The binder covers a mostly helical surface on the C-terminal domain of the DNA helicase subunit RuvA, where glutamates and aspartates border a patch of alanine, leucine and tyrosine. The 67-residue minibinder meets it mainly with helices 2 and 3. All structures, and all gains, losses and neutral effects, are computed rather than measured.

Target sequence: MGRCNGCGLHSHLVIPQDDNKRYLCPVCYENEIEYNETLEAFQEALALGYSPKEALRDLEDCVESSPKALSEIRSVVKYGV

Starting binder, the initial lead: QSLEELVRQNPNSVFVRFMARITPRMVERIIEENGDPGSAATRAEVAALIRKALRIIIDHIERRRRQ

In silico complex, binder last:
Amino acid sequence: MGRCNGCGLHSHLVIPQDDNKRYLCPVCYENEIEYNETLEAFQEALALGYSPKEALRDLEDCVESSPKALSEIRSVVKYGV
Amino acid sequence: QSLEELVRQNPNSVFVRFMARITPRMVERIIEENGDPGSAATRAEVAALIRKALRIIIDHIERRRRQ
């Protein structure tokens, strides 16, 4: 039982992160995983030869892509093209 | 290990599902740009792409296992 470092709410279950330096509730834990995987997927698509616009389009079609990561990627595609 | 097996073993991974989706599209692009899927050069380029994609996916899965 503890306070979630992601959402700031108290949770009956928290998952330790970064060698017990922070804790996440199950929802924030899954959101962080999805966030990191979405960013990694974008980076690797570029390394394989995808254009930023193609990579973003295909990531937006993936069911579990992180909305937060997609928002950041949209900003990169818009201003870094 | 095959791309299809990695997807079955990691059904909830955004990364694995996405990589499995785009790799065949990249293969199709190579074939279209070279025109002959049967040539040694085209097959070598396709094989290199698939090896690179599999290495990327396997490295990702291994990093996740350590978390």

## Round 1

Applied to the current lead, R25->Y/M26->N/R63->H strongly disfavors predicted binding. No reliable pose emerges. The lead's R25 pairs with target D58 and hydrogen-bonds to Y50, while its M26 rests on target L48, G49 and Y50. Losing both a charge pair and nonpolar cover probably matters more than changing R63, which only grazes target E40.

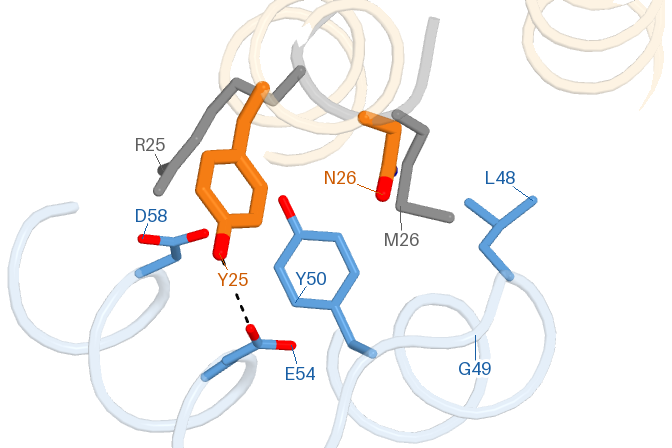
M26->N and R25->Y near target L48, G49, Y50 and D58, with old side chains gray, new ones orange and target residues blue. Only one of the repeated predictions is pictured each time, with dashes for its possible hydrogen bonds; the description keeps to bonds found in a majority of the models.

## Round 2

For Q1->P/F18->V/H60->M, the prediction is weaker binding. On helix 2, valine keeps F18's contacts with target A41, L59 and C62 but not A45 or D58. On helix 3, methionine leans on target E40, giving up histidine's hydrogen bonds to E37 and E40. Binder position 1 stays off the interface, and the effects cannot be separated.

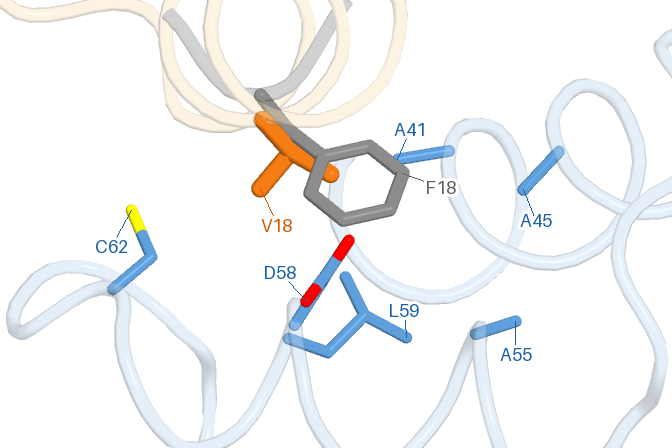
F18->V beside target A41, A45, D58, L59 and C62.

## Round 3

The S13->D/I22->T/R29->E variant is predicted to associate far less readily than the current lead. Its placement is uncertain. Acids replace binder residues that bond to target E37 and E54, plausibly turning attraction into repulsion. Threonine also offers less nonpolar surface than I22, which lies against target A45, Y50 and D58.

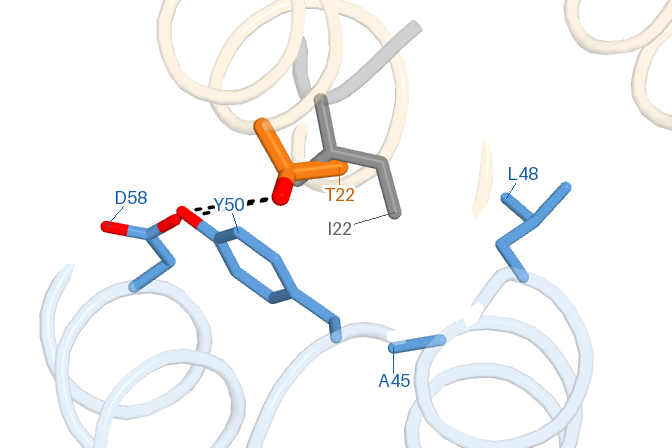
I22->T beside target A45, L48, Y50 and D58.

## Round 4

The binder with K52->R/R63->K roughly matches the current lead in predicted binding. Both substitutions conserve positive charge on helix 3. Arginine retains lysine's contact with target L48 and its hydrogen bond to the A47 backbone. Binder K63 gains a salt bridge to target E40, while binder F15 loses its packing against target E37. The lead is unchanged.

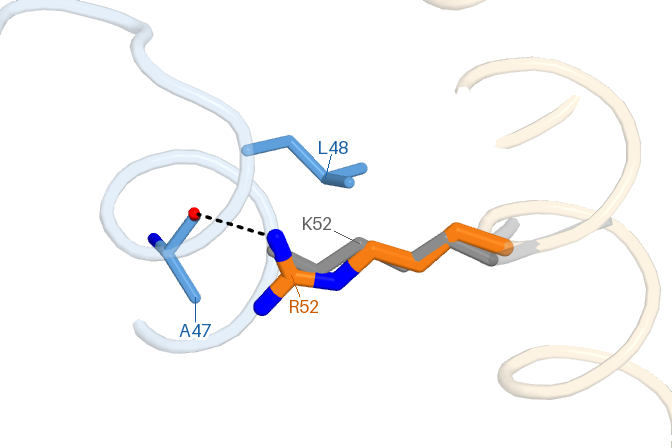
K52->R beside target A47 and L48.

## Round 5

With V14->Y/I22->A, modelled binding worsens sharply. No dependable pose is found. The lead's V14 sits against target E64 and S65, where tyrosine may be too bulky. Alanine removes most of the side chain that covers target A45 and Y50.

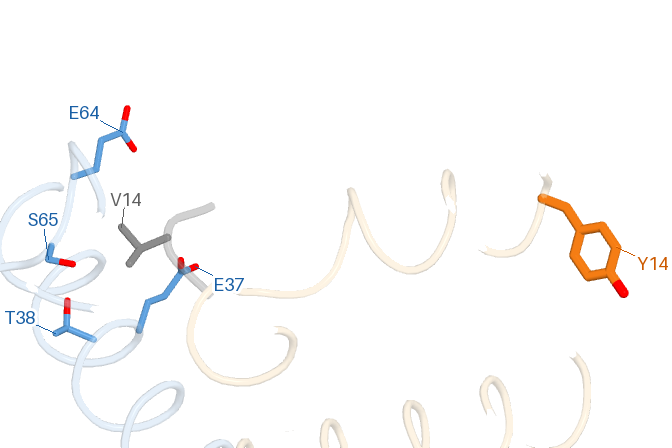
V14->Y overlaid on the earlier pose, near target E37, T38, E64 and S65.

## Round 6

According to the prediction, F18->R/R25->P makes the binder much worse at holding the target. The complex has no settled geometry. Arginine brings charge to a site lined by target A41, A45 and L59. Proline cannot pair with target D58 and, lacking a backbone NH, may distort helix 2.

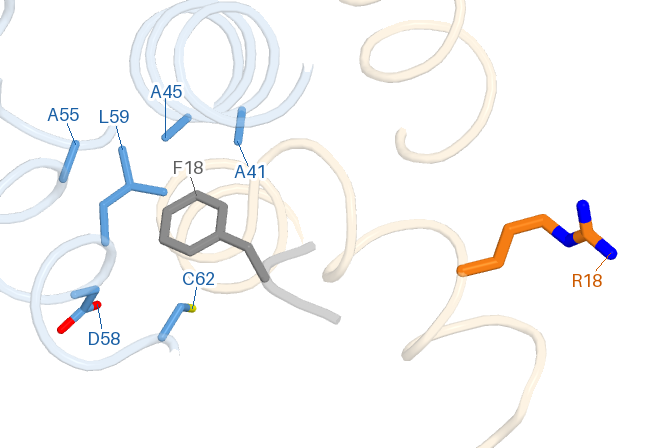
F18->R overlaid on the earlier pose, near target A41, A45, L59 and C62.

## Round 7

Introducing M19->Y/R21->H disfavors computed binding. Tyrosine keeps methionine's contacts with target E44 and L48 and adds hydrogen bonds to the A41 and A45 backbone. Histidine touches target D58 and C62 but forfeits arginine's salt bridge to D61. Binder V14 and I22 also lose packing, suggesting that the new bonds come at a cost to the overall fit.

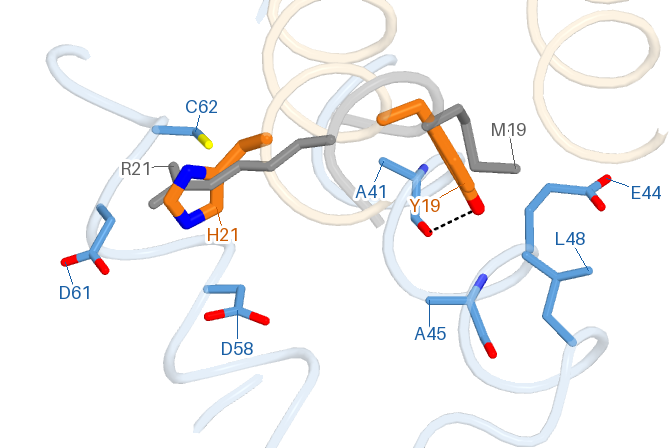
M19->Y and R21->H near target A41, E44, A45, L48, D58 and D61.

## Round 8

For N12->H/F15->R/M26->W, the prediction is much weaker binding. No pose can be trusted. The lead's F15 spans target E37, E40, A41 and E44. Arginine complements those acids but may not replace the ring's packing, and tryptophan may crowd target L48 and Y50. The lead's N12 only brushes target E64.

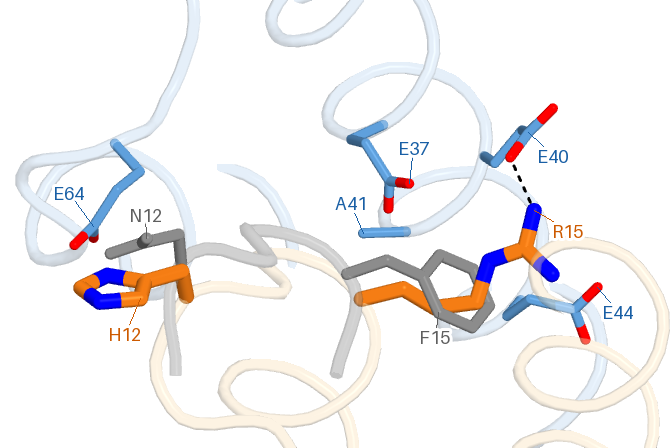
F15->R and N12->H near target E37, E40, A41, E44 and E64.

## Round 9

The S13->N/R29->K/R63->E variant is expected to associate less readily than the current lead. Asparagine preserves the hydrogen bond to target E37, and lysine the salt bridge to target E54. Glutamate makes no stable contact and may be repelled by nearby target E40. Binder F15 also loses its hold on target E37, and binder M26 its contact with target G49.

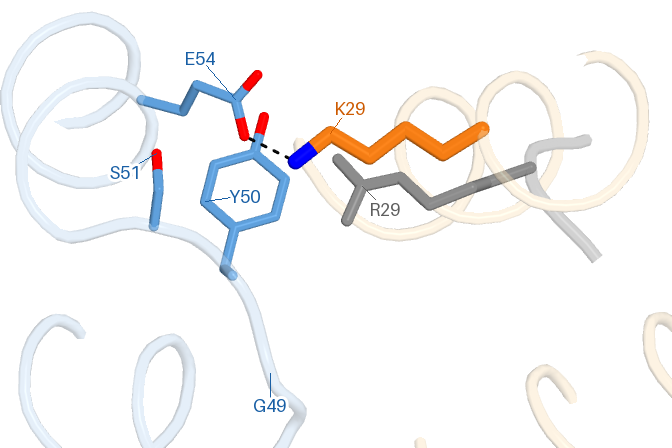
R29->K near target G49, Y50, S51 and E54.

## Round 10

The binder with R29->S/R51->S/K52->R is predicted to outbind the current lead and takes its place. Binder position 29 loses its salt bridge to target E54, and position 51 remains off the interface. Arginine at 52 still lies against target L48 but lacks the bond to the A47 backbone. These contacts do not explain the gain, although they suggest that the E54 bridge is dispensable.

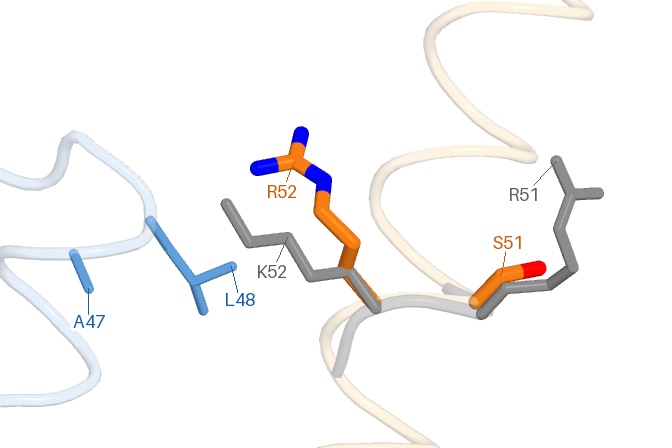
K52->R and R51->S, with target A47 and L48.

## Round 11

With F15->N/I56->Y, modelled binding falls steeply. The binder's position is unresolved. Asparagine is small and polar where phenylalanine covers target E40, A41 and E44. Tyrosine may not fit where the lead's I56 meets target E44 and L48.

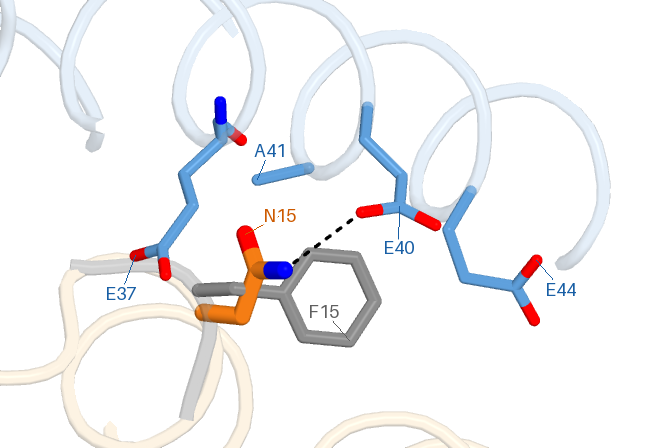
F15->N beside target E37, E40, A41 and E44.

## Round 12

According to the prediction, M26->L/R63->L makes the binder far worse at holding the target. Leucine at 26 keeps methionine's contacts with target L48 and Y50. Leucine at 63 loses the salt bridge that arginine forms with target E40 in this lead. That loss may contribute, as may leucine's branched shape at 26, but the contacts hardly explain so large a drop.

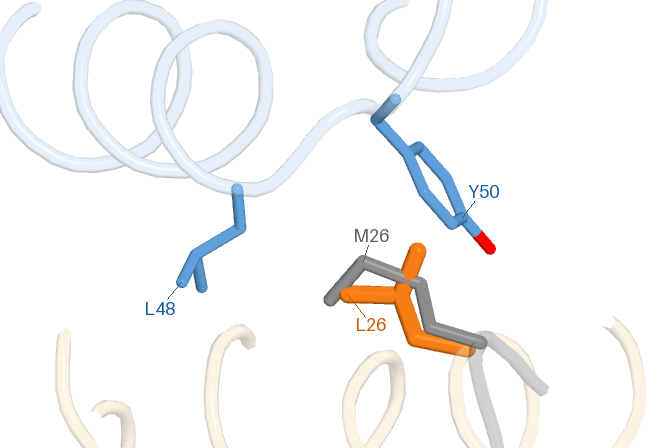
M26->L beside target L48 and Y50.

## Round 13

Applied to the current lead, A53->S/H60->F favors predicted binding, and both substitutions are carried forward. Phenylalanine gives up histidine's hydrogen bonds to target E37 and E40 but still lies against E37, perhaps covering the nonpolar stem of that glutamate better. Serine lightly touches target L48, where alanine makes no lasting contact.

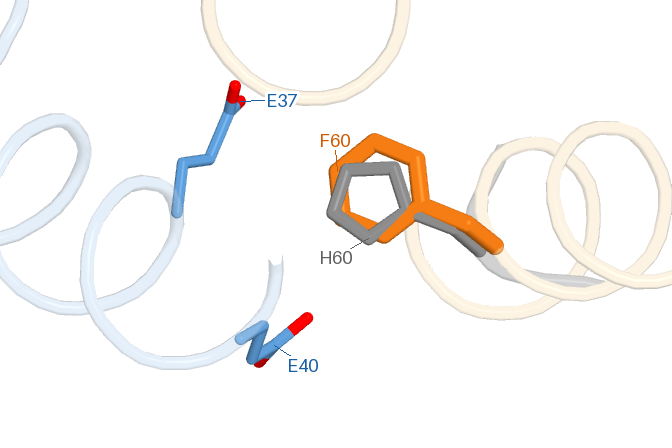
H60->F beside target E37 and E40.

## Round 14

For R52->K/S53->A/F60->H, the prediction is weaker binding. All three restore starting residues. Histidine regains its hydrogen bonds to target E37 and E40, lysine keeps the contact with target L48, and alanine loses serine's light touch there. Binder F15 no longer presses against target E37. Packing thus appears more valuable here than these hydrogen bonds, though no substitution is isolated.

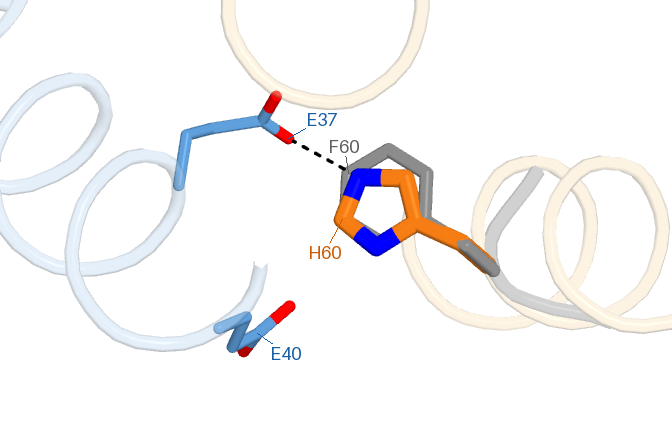
F60->H beside target E37 and E40.

## Round 15

The F18->A/A48->S variant is predicted to associate more readily than the current lead and replaces it. Binder position 48 makes no stable contact either way. Alanine only skims target A41, L59 and C62, abandoning the ring's broad packing. Meanwhile, binder V14 trades target S65 for E34, binder M19 reaches target A41, and binder R17 pairs with target E64.

Removing bulk may let helix 2 settle differently. Valine at 18 accompanies a loss in round 2, however, so either a smaller size is not enough or the other substitutions there mask a benefit.

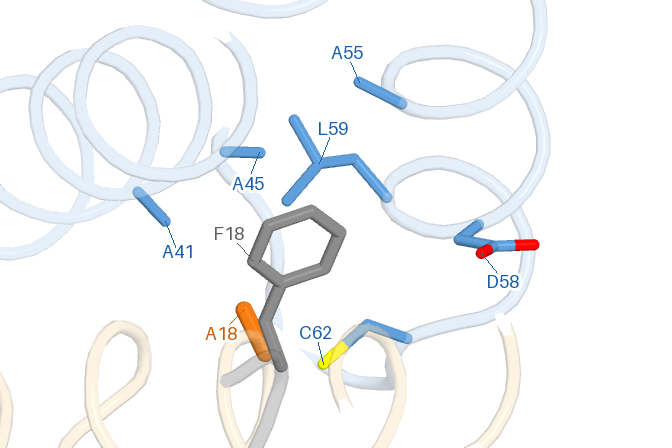
F18->A beside target A41, A45, D58, L59 and C62.

## Round 16

The binder with V7->E/R25->H falls far short of the current lead in predicted binding. It has no reliable pose. The lead's R25 forms a salt bridge with target D58 despite the nearby positive charge of target R57, and the shorter, mostly neutral histidine is unlikely to replace it. Binder V7 is off the interface in helix 1, where glutamate could disturb the binder's own fold.

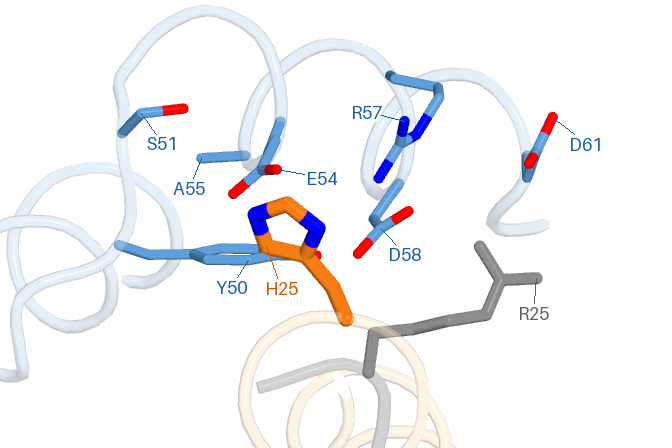
R25->H overlaid on the earlier pose, near target Y50, R57, D58 and D61.

## Round 17

With F15->K/I22->Q, computed binding worsens greatly. No convincing pose is obtained. Lysine replaces the ring over target A41 and the surrounding glutamates, and glutamine puts an amide against target A45, Y50 and L59. Both changes probably weaken nonpolar packing along helix 2.

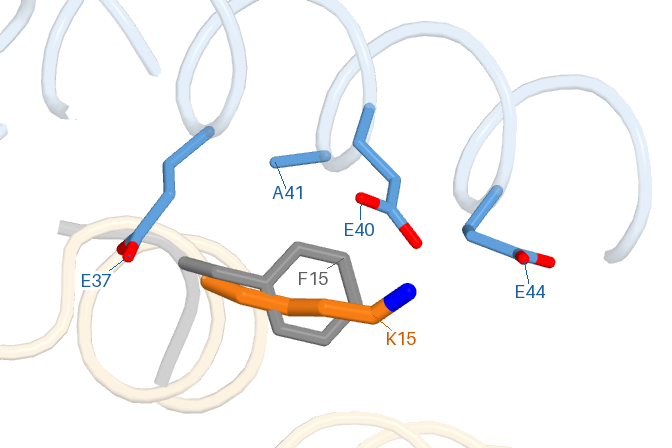
F15->K overlaid on the earlier pose, near target E37, E40, A41 and E44.

## The resulting design

The best design is the lead from round 15, which carries F18->A/R29->S/A48->S/R51->S/K52->R/A53->S/H60->F. It is predicted to bind far better than the starting binder, with a confidently modelled interface.

Final sequence: QSLEELVRQNPNSVFVRAMARITPRMVESIIEENGDPGSAATRAEVASLISRSLRIIIDFIERRRRQ

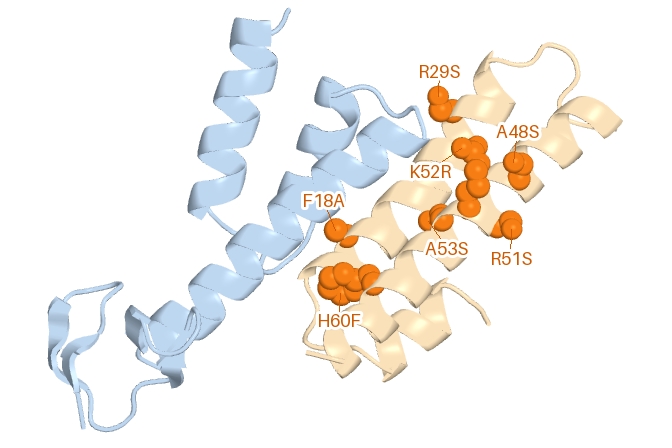
The final complex, with the target pale blue, the binder pale orange and side chains that differ from the start as orange spheres.

The predictions favor a nonpolar strip on binder helix 2: an aromatic ring at 15 over target A41 and its flanking glutamates, isoleucine at 22 against target A45, Y50 and L59, and methionine at 26 on target L48 and Y50. Binder V14 and M19 extend this strip, while alanine suffices at 18. From helix 3, binder L49, R52 and I56 cover target L48, and binder F60 rests on target E37.

Around this core, the favored design hydrogen-bonds to target E37 through S13 and the backbone of V14 and F15. It sets arginines at 17, 21 and 25 against target E64, D61 and D58, respectively. Keeping a positive residue at binder position 63 also appears prudent.

The predictions argue against polar or charged replacements at binder positions 15 and 22, shrinking I22, replacing R25 or M26, and placing acids opposite the target's acids. Because every round combines substitutions, these preferences remain inferences. Extra hydrogen bonds do not reliably improve predicted binding on this surface, and the fit of the nonpolar core appears to matter more.